Shaping a Nanobody Interface Against a DUF2017 Protein

The starting design is a 114-residue nanobody that rests all three of its complementarity-determining regions (CDRs) on a largely helical surface of the target, a DUF2017 domain-containing protein from Verrucomicrobiota. All structures and binding effects described here are computed predictions, not experimental findings.

Target sequence: MRQIEIRLDPALVESLLETINPILEKLESELASPAEFPDEDEILEDFWKSDLLNSQREEMAVIASLFDEDFMQSGRAMIEPQDMDKVIRACSAIRLKLRDTMLGPLSDKQLEEGDLEGLEWTDELQIGYAAYALFASLQELIVSQMSGPGTEEKDPDGLDWGPEDEDLEDER

Starting nanobody: QVQLVESGGGLVQAGGSLRLSCAASGSIARMLTVGWYRQAPGKQRELVAAIILPVTITYADSVKGRFTLSRDNAKNTVYLQMNSLKPEDTAVYYCNVENVLEYWGQGTQVTVSS

In silico complex, binder last:
Amino acid sequence: MRQIEIRLDPALVESLLETINPILEKLESELASPAEFPDEDEILEDFWKSDLLNSQREEMAVIASLFDEDFMQSGRAMIEPQDMDKVIRACSAIRLKLRDTMLGPLSDKQLEEGDLEGLEWTDELQIGYAAYALFASLQELIVSQMSGPGTEEKDPDGLDWGPEDEDLEDER
Amino acid sequence: QVQLVESGGGLVQAGGSLRLSCAASGSIARMLTVGWYRQAPGKQRELVAAIILPVTITYADSVKGRFTLSRDNAKNTVYLQMNSLKPEDTAVYYCNVENVLEYWGQGTQVTVSS
């Protein structure tokens, strides 16, 4: 049985979670990604949304269980194999909601590449970005472990760093 | 998986300066903390300086005003500029980065002579 152990500073995590709590509360009552139900049947739409939301709430409960009292004392948590997919989906939901709300001033390129130079950091933006990075790192860790210990998942095209994208330049 | 390699240590006279570098084999842009610890012989490893993502920097009281921590995400490198060095700064300095895992370098020796 392969578990994933994570280690984080409990005080940092507590601060991040307290600050993004409004985001987490929204995810209990609304989907992170807009659901478009193309049918006019309001009853079917209600079941559809309720089912999707129930799944999201279960996923959020799983990720919340990682940061329990034991984590707050030790800074360590274990992710069980059966929970890995739920944790990944919860991370995605939190990141999407953060992008739509607290991280609105940041471009997708800044978020993807971590190019933070020249930004004016408010406290809210700092904490929102740190929370985003936490959940991105957690998701990336789990995905790497699902690909197997000896085989790293390759970029599908393998050419993301091709000549047209420019390698790192000496001065940039 | 990230590997860290420190450089820039050495022998220096009191009052002198050194710049430590830590090159990472992968991206450090989204690490929740990046920084430096040190361990003198017979002492516990102690925090010297850390950047808490994105821009919050904390320093040990003993080095405030003398040491400056910075990073260059494009080069995946963390720097510690150490000025006004004292014999008490003599230690092995370790680079550290953390996200949901913790990564350490091998350490670089800094020796400050009287």
């Amino acid at each position: 049985m392969r578990q994933i152990e994570i280690r984080l500073d409990p005080a940092l995590v507590e601060s991040l979670l307290e600050t993004i709590n409004p985001i987490l509360e929204k995810l209990e009552s609304e989907l992170a990604s807009p659901a478009e139900f193309p049918d006019e049947d309001e009853i079917l739409e209600d079941f559809w949304k309720s089912d999707l939301l129930n799944s999201q709430r279960e996923e959020m409960a799983v990720i919340a269980s990682l940061f329990d009292e034991d984590f707050m004392q030790s800074g360590r948590a274990m992710i069980e194999p059966q929970d890995m997919d739920k944790v990944i989906r919860a991370c995605s939901a939190i990141r999407l909601k953060l992008r739509d709300t607290m991280l609105g001033p940041l471009s997708d390129k800044q978020l993807e590449e971590g190019d933070l130079e020249g930004l004016e950091w408010t406290d809210e933006l700092q904490i929102g970005y740190a929370a985003y990075a936490l959940f991105a790192s957690l998701q990336e860790l789990i995905v790497s472990q699902m690909s197997g210990p000896g085989t790293e998942e390759k970029d599908p095209d393998g050419l993301d760093w091709g000549p047209e994208d420019e390698d790192l330049e000496d001065e940039r | 998986q990230v590997q860290l390699v420190e450089s820039g240590g050495g022998l220096v006279q009191a009052g002198g300066s050194l710049r430590l570098s830590c090159a990472a084999s992968g991206s450090i842009a989204r690490m929740l903390t990046v920084g430096w610890y040190r361990q003198a012989p017979g002492k516990q490893r102690e925090l010297v300086a850390a950047i808490i993502l994105p821009v919050t920097i904390t320093y040990a009281d003993s080095v405030k005003g003398r040491f400056t921590l910075s990073r260059d995400n494009a080069k995946n490198t963390v720097y510690l500029q150490m000025n006004s060095l004292k014999p008490e700064d003599t230690a092995v300095y370790y680079c550290n980065v953390e996200n949901v895992l913790e990564y350490w370098g091998q350490g670089t020796q800094v020796t400050v002579s009287s």

Residues are numbered sequentially along each chain, not by an antibody scheme. In CDR1, Arg30 forms a salt bridge with target Glu140, and Leu32 lies against target Leu12 and Leu134. CDR2 residues 53 to 56 cover target Trp121, Gln126 and Tyr129. In CDR3, Asn99 meets target Ser137, Val100 settles into a mostly hydrophobic patch, and Glu102 pairs with target Arg7. Each mutant is built on the running best, initially this design, and compared with it.

Changing proline 54 to asparagine gives an interface predicted to be less stable. The proline ring rests on target Trp121, Gln126 and Tyr129, whereas asparagine only grazes the last two, and binder Thr56 loses its hydrogen bond to target Gln126. A short polar side chain seems to cover this aromatic patch poorly.

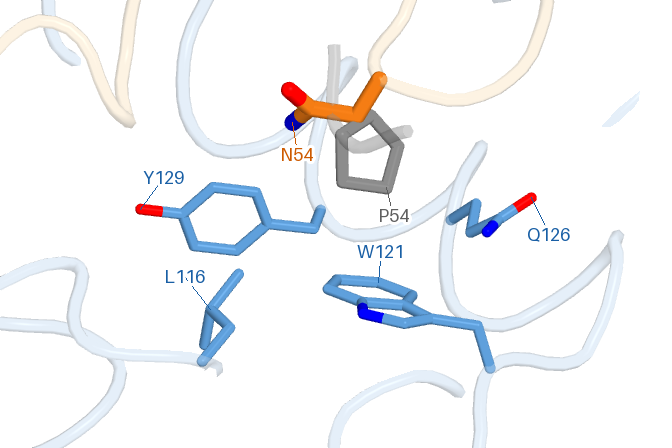
Proline 54 to asparagine beside target Trp121, Gln126 and Tyr129, with the old side chain gray, the new one orange and target residues blue. Only one of the repeated predictions is pictured each time, with dashes for its possible hydrogen bonds; the text counts only contacts that most of the models share.

Together, proline 54 to glutamine and leucine 101 to valine improve predicted target engagement. Glutamine, one methylene longer than asparagine, reaches target Trp121 and Tyr129, while valine keeps the CDR3 contact with target Leu141. The backbone of binder Ala29 gains a hydrogen bond to target Tyr129, although the Thr56 bond is lost. Neither replacement can be credited alone, and both enter the running best.

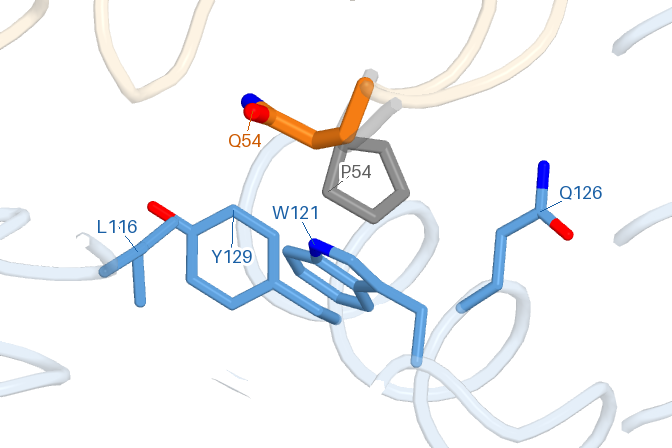
Proline 54 to glutamine beside target Trp121, Gln126 and Tyr129.

For the mutant combining alanine 29 to proline with arginine 30 to glycine, the expected strength of binding shrinks sharply. Ala29 touches target Gly114, while Arg30 pairs with target Glu140, lies along Ala133 and Ala136, and hydrogen-bonds to the Leu111 backbone. The mutant cannot be placed reliably. Removal of the arginine side chain, altered loop geometry or both could be responsible.

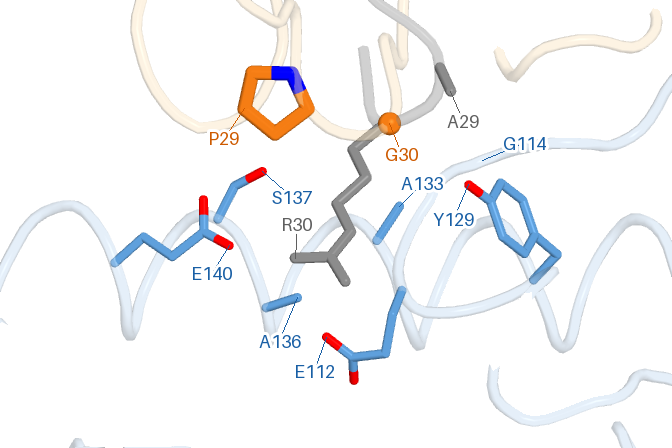
Alanine 29 to proline and arginine 30 to glycine, laid onto the earlier design's pose near target Gly114, Ala133 and Glu140.

The computed verdict on arginine 30 to tyrosine is a large loss. Tyrosine retains the contacts with target Leu111, Ala133 and Ala136 and adds one with Tyr129, but cannot form the salt bridge with Glu140. Binder Asn99 also loses a hydrogen bond. Packing apparently does not substitute for positive charge here, even with target Arg95 close by.

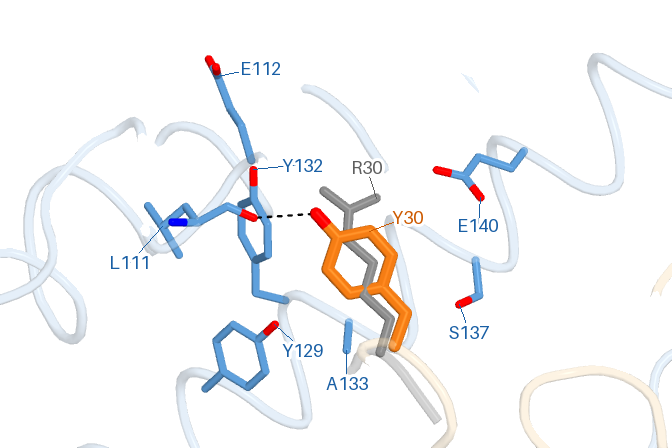
Arginine 30 to tyrosine among target Leu111, Tyr129, Ala133 and Glu140.

After valine 55 to arginine, the modelled interface is less stable. Arginine lies against target Trp121 and Gln126, as valine does, but finds no partner for its charge in this pose. Meanwhile binder Gln54 slips off target Trp121 and the Ala29 backbone bond disappears, suggesting a disturbance with nothing to offset it.

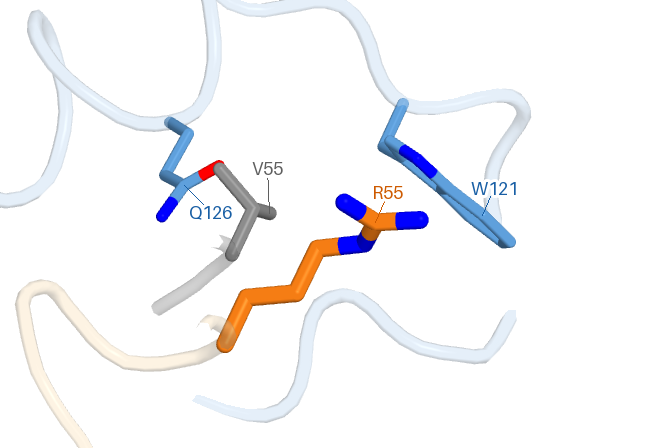
Valine 55 to arginine beside target Trp121 and Gln126.

Changing glutamate 102 to glutamine reduces predicted engagement relative to the running best. The neutral amide gives up the salt bridge with target Arg7 and makes no lasting contact, while binder Asn99 and Val101 each lose an interaction. Because the side chains are similar in shape, it is probably the charge that helps position CDR3.

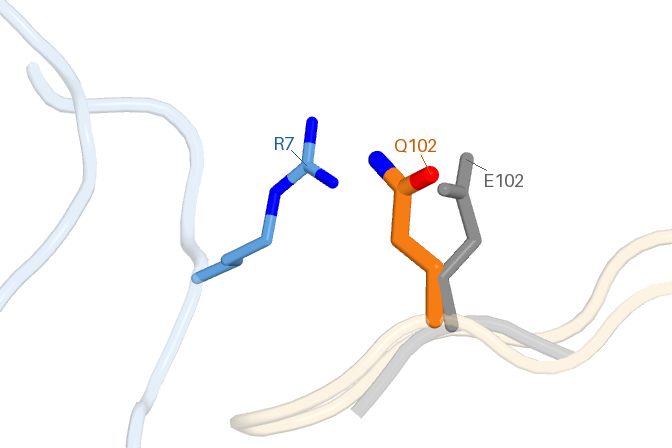
Glutamate 102 to glutamine beside target Arg7.

With arginine 30 to aspartate, predicted binding weakens greatly. No dependable pose emerges, but a short acidic side chain would lack arginine's reach and could be repelled by target Glu140.

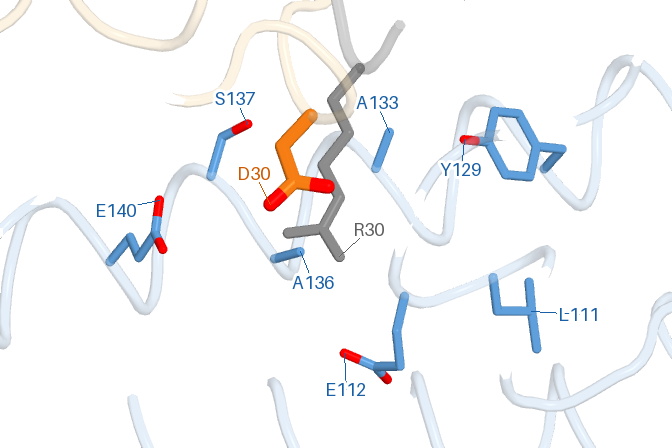
Arginine 30 to aspartate near target Leu111, Glu112 and Glu140.

Alanine 29 to threonine with leucine 32 to aspartate is computed to be a large loss. Leu32 occupies a nonpolar surface formed by target Leu12, Ala130 and Leu134, where burying a carboxylate should be costly. That is a likely explanation, although the mutant's placement is uncertain and threonine may contribute.

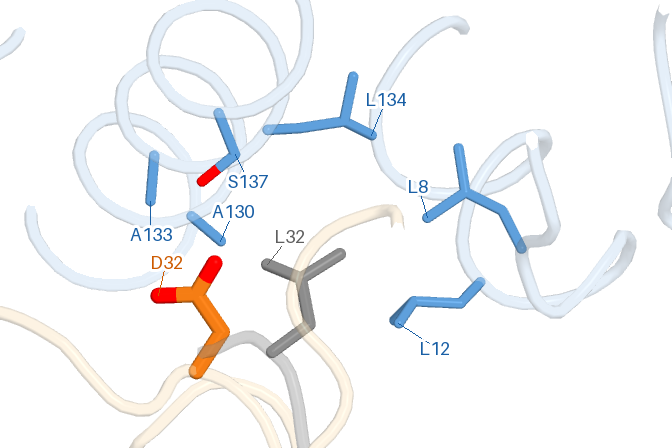
Leucine 32 to aspartate, laid onto the earlier design's pose near target Leu12, Ala130 and Leu134.

The interface after asparagine 99 to tyrosine is predicted to be far less stable. The small amide hydrogen-bonds to target Ser137 and the backbone of Ala133. The mutant has no reliable pose, perhaps because an aromatic ring cannot fit so close to the helix.

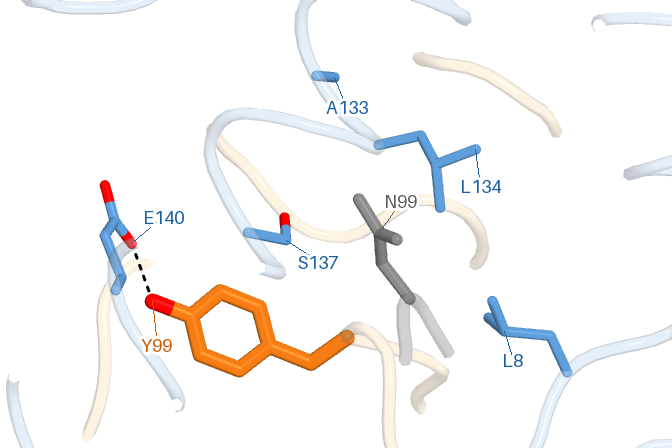
Asparagine 99 to tyrosine near target Ala133, Leu134 and Ser137.

Changing glutamine 54 to phenylalanine improves modelled engagement. The ring keeps the contacts with target Trp121 and Tyr129 and extends to Ala130. Binder Thr56 regains its hydrogen bond to target Gln126, while the Ala29 backbone bond is lost. A broad hydrophobic face appears to suit this aromatic patch, and the mutant becomes the running best.

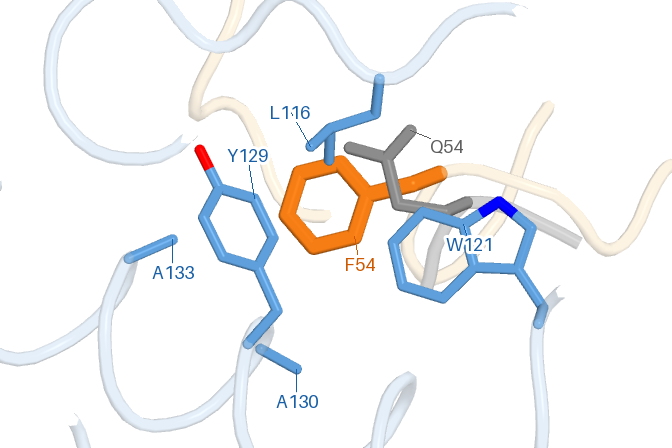
Glutamine 54 to phenylalanine among target Trp121, Tyr129 and Ala130.

When valine 55 to arginine is tried on this background, the expected strength of binding grows. Arginine still lies against target Trp121 and Gln126, but now forms a salt bridge with Asp123 and hydrogen bonds to Gln126 and the Thr122 backbone. Only position 54 distinguishes this mutant from the earlier Arg55 mutant, so Phe54 plausibly seats the loop where arginine can reach these partners. Arg55 joins the running best.

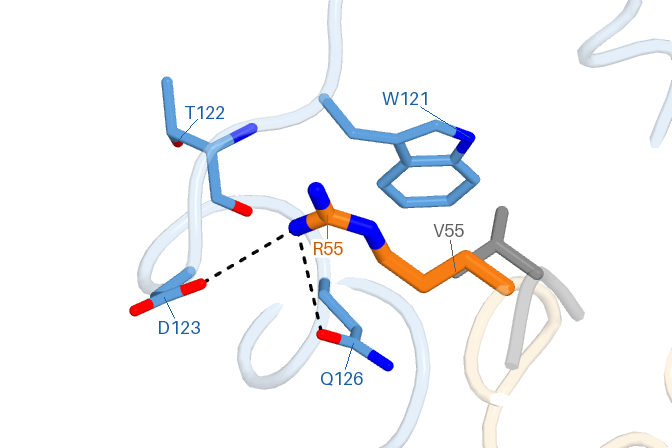
Valine 55 to arginine beside target Trp121, Thr122, Asp123 and Gln126.

For arginine 55 to glycine, the predicted verdict is a large loss. The complex can no longer be modelled with confidence. Glycine offers neither arginine's polar group nor its packing surface, and it may also loosen CDR2.

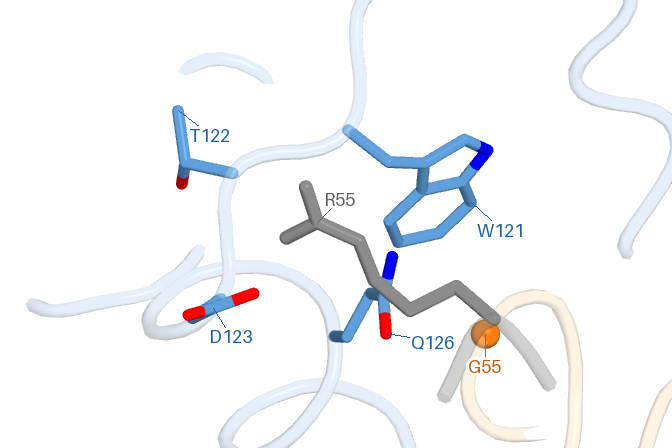
Arginine 55 to glycine near target Trp121, Asp123 and Gln126.

Changing asparagine 99 to histidine leaves the computed interface much less stable. Histidine touches target Ser137 but makes neither of asparagine's hydrogen bonds, and binder Val101 leaves target Leu141. New contacts elsewhere, including a salt bridge from binder Arg30 to target Glu112, do not compensate. The site seems to depend on the amide's size and geometry more than on polarity alone.

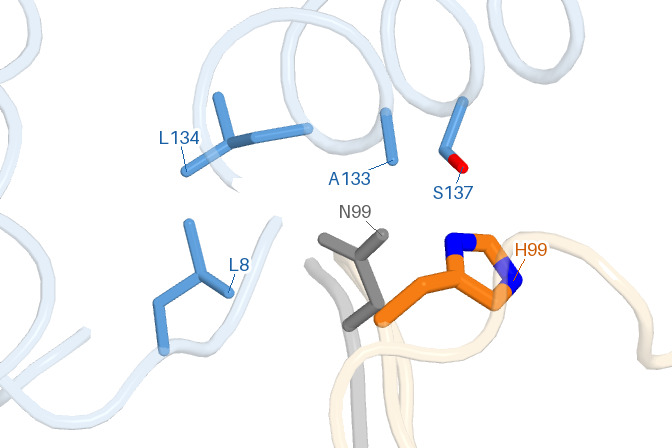
Asparagine 99 to histidine beside target Ala133 and Ser137.

Pairing arginine 55 to glycine with valine 100 to leucine greatly reduces predicted engagement. Glycine only brushes target Gln126, and binder Leu53 loses its hold on that residue. Leucine at position 100 trades target Leu141 for Leu134 and lacks valine's backbone hydrogen bond to target Arg7. Since the glycine replacement is very damaging alone, the effect of leucine remains unresolved.

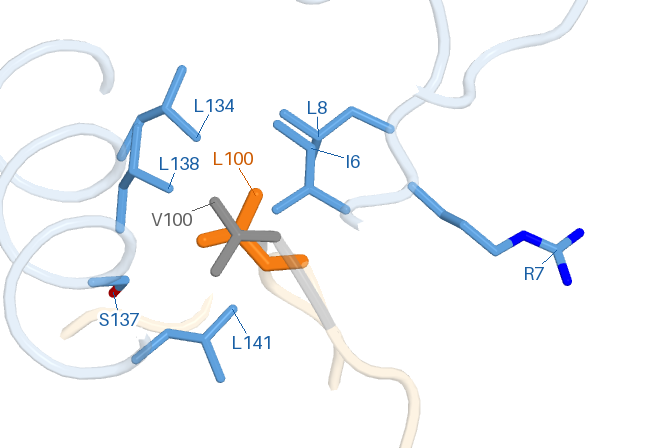
Valine 100 to leucine among target Ile6, Arg7, Leu8, Leu134, Leu138 and Leu141.

For the mutant carrying alanine 29 to tyrosine and phenylalanine 54 to leucine, modelled binding weakens. Tyrosine spreads across target Glu112, Glu113 and Gly114, taking over the hydrogen bond that binder Arg30 makes to the Glu112 backbone. Leucine keeps target Tyr129 and Ala130 but misses Trp121 and Ala133, both touched by phenylalanine, and binder Arg55 loses its salt bridge. This fits the idea that Phe54 supports Arg55, although the two replacements are not separated.

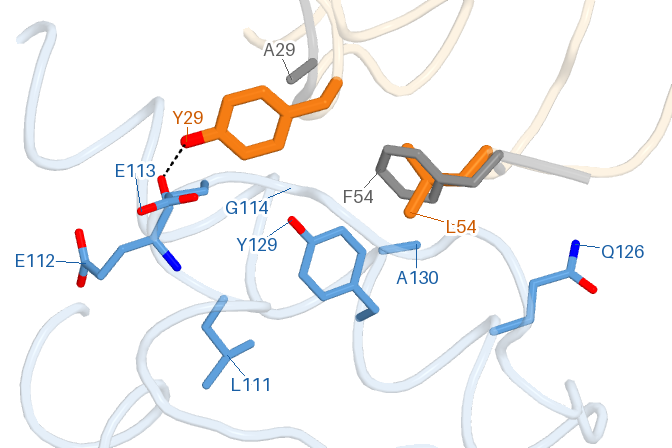
Alanine 29 to tyrosine and phenylalanine 54 to leucine near target Glu112, Gly114, Tyr129 and Ala130.

Arginine 55 to isoleucine registers as a predicted loss. Isoleucine preserves the packing against target Trp121 and Gln126 but supplies no salt bridge or side-chain hydrogen bonds. The penalty is smaller than with glycine, which suggests that both packing and polar contacts matter here.

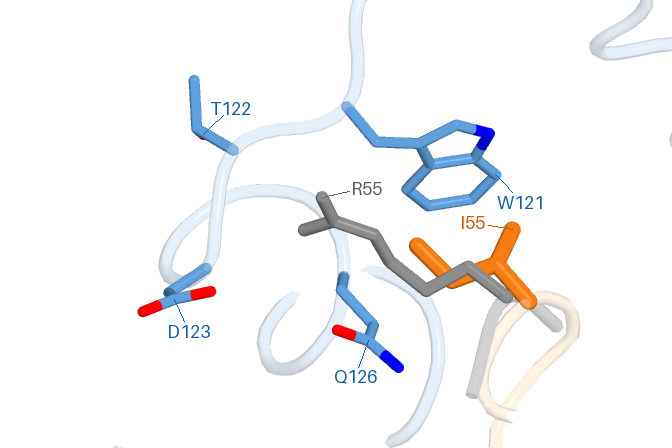
Arginine 55 to isoleucine beside target Trp121, Thr122, Asp123 and Gln126.

After leucine 32 to isoleucine and asparagine 99 to tryptophan, the interface is expected to be far less stable. There is no trustworthy pose to explain the result. Tryptophan may share the difficulty of the other rings tried at position 99, but isoleucine's different branching could also upset the fit against target Ala130 and Leu134.

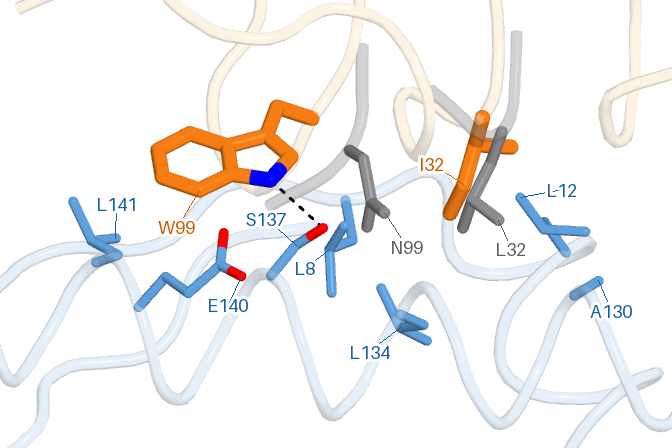
Leucine 32 to isoleucine and asparagine 99 to tryptophan near target Ala130, Leu134 and Ser137.

The best design overall therefore carries proline 54 to phenylalanine, valine 55 to arginine and leucine 101 to valine. It is predicted to bind far better than the starting design, and its interface is modelled with confidence.

Final nanobody: QVQLVESGGGLVQAGGSLRLSCAASGSIARMLTVGWYRQAPGKQRELVAAIILFRTITYADSVKGRFTLSRDNAKNTVYLQMNSLKPEDTAVYYCNVENVVEYWGQGTQVTVSS

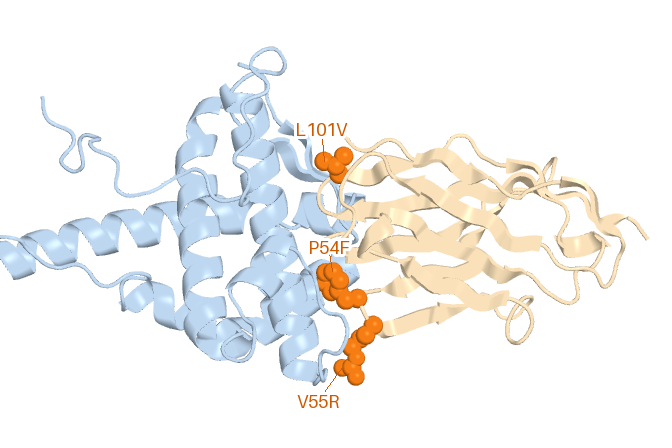
The final complex, with the target pale blue, the binder pale orange and the side chains that differ from the start as orange spheres.

Against this target, the predictions favor hydrophobic packing flanked by well-placed polar groups. In CDR1, they favor a long, positive side chain at position 30 to reach target Glu140, and probably a nonpolar one at 32. In CDR2, they favor phenylalanine at 54 against target Trp121 and Tyr129, together with arginine at 55 directed toward target Asp123. That arginine helps beside Phe54 and hurts beside Gln54, so the two positions are best chosen together.

In CDR3, the predictions favor asparagine at 99, bonded to the target helix at Ala133 and Ser137. Valine at 100 fits among target Ile6, Leu8, Leu138 and Leu141, and valine at 101 also meets Leu141, though neither position is varied alone. Glutamate is preferred to glutamine at 102, even though its salt bridge is not evident in the final model. The replacements to avoid are those that remove the positive charge at 30, put a short polar residue at 54, strip the side chain from 55, introduce a ring at 99 or, less certainly, bury an acid at 32.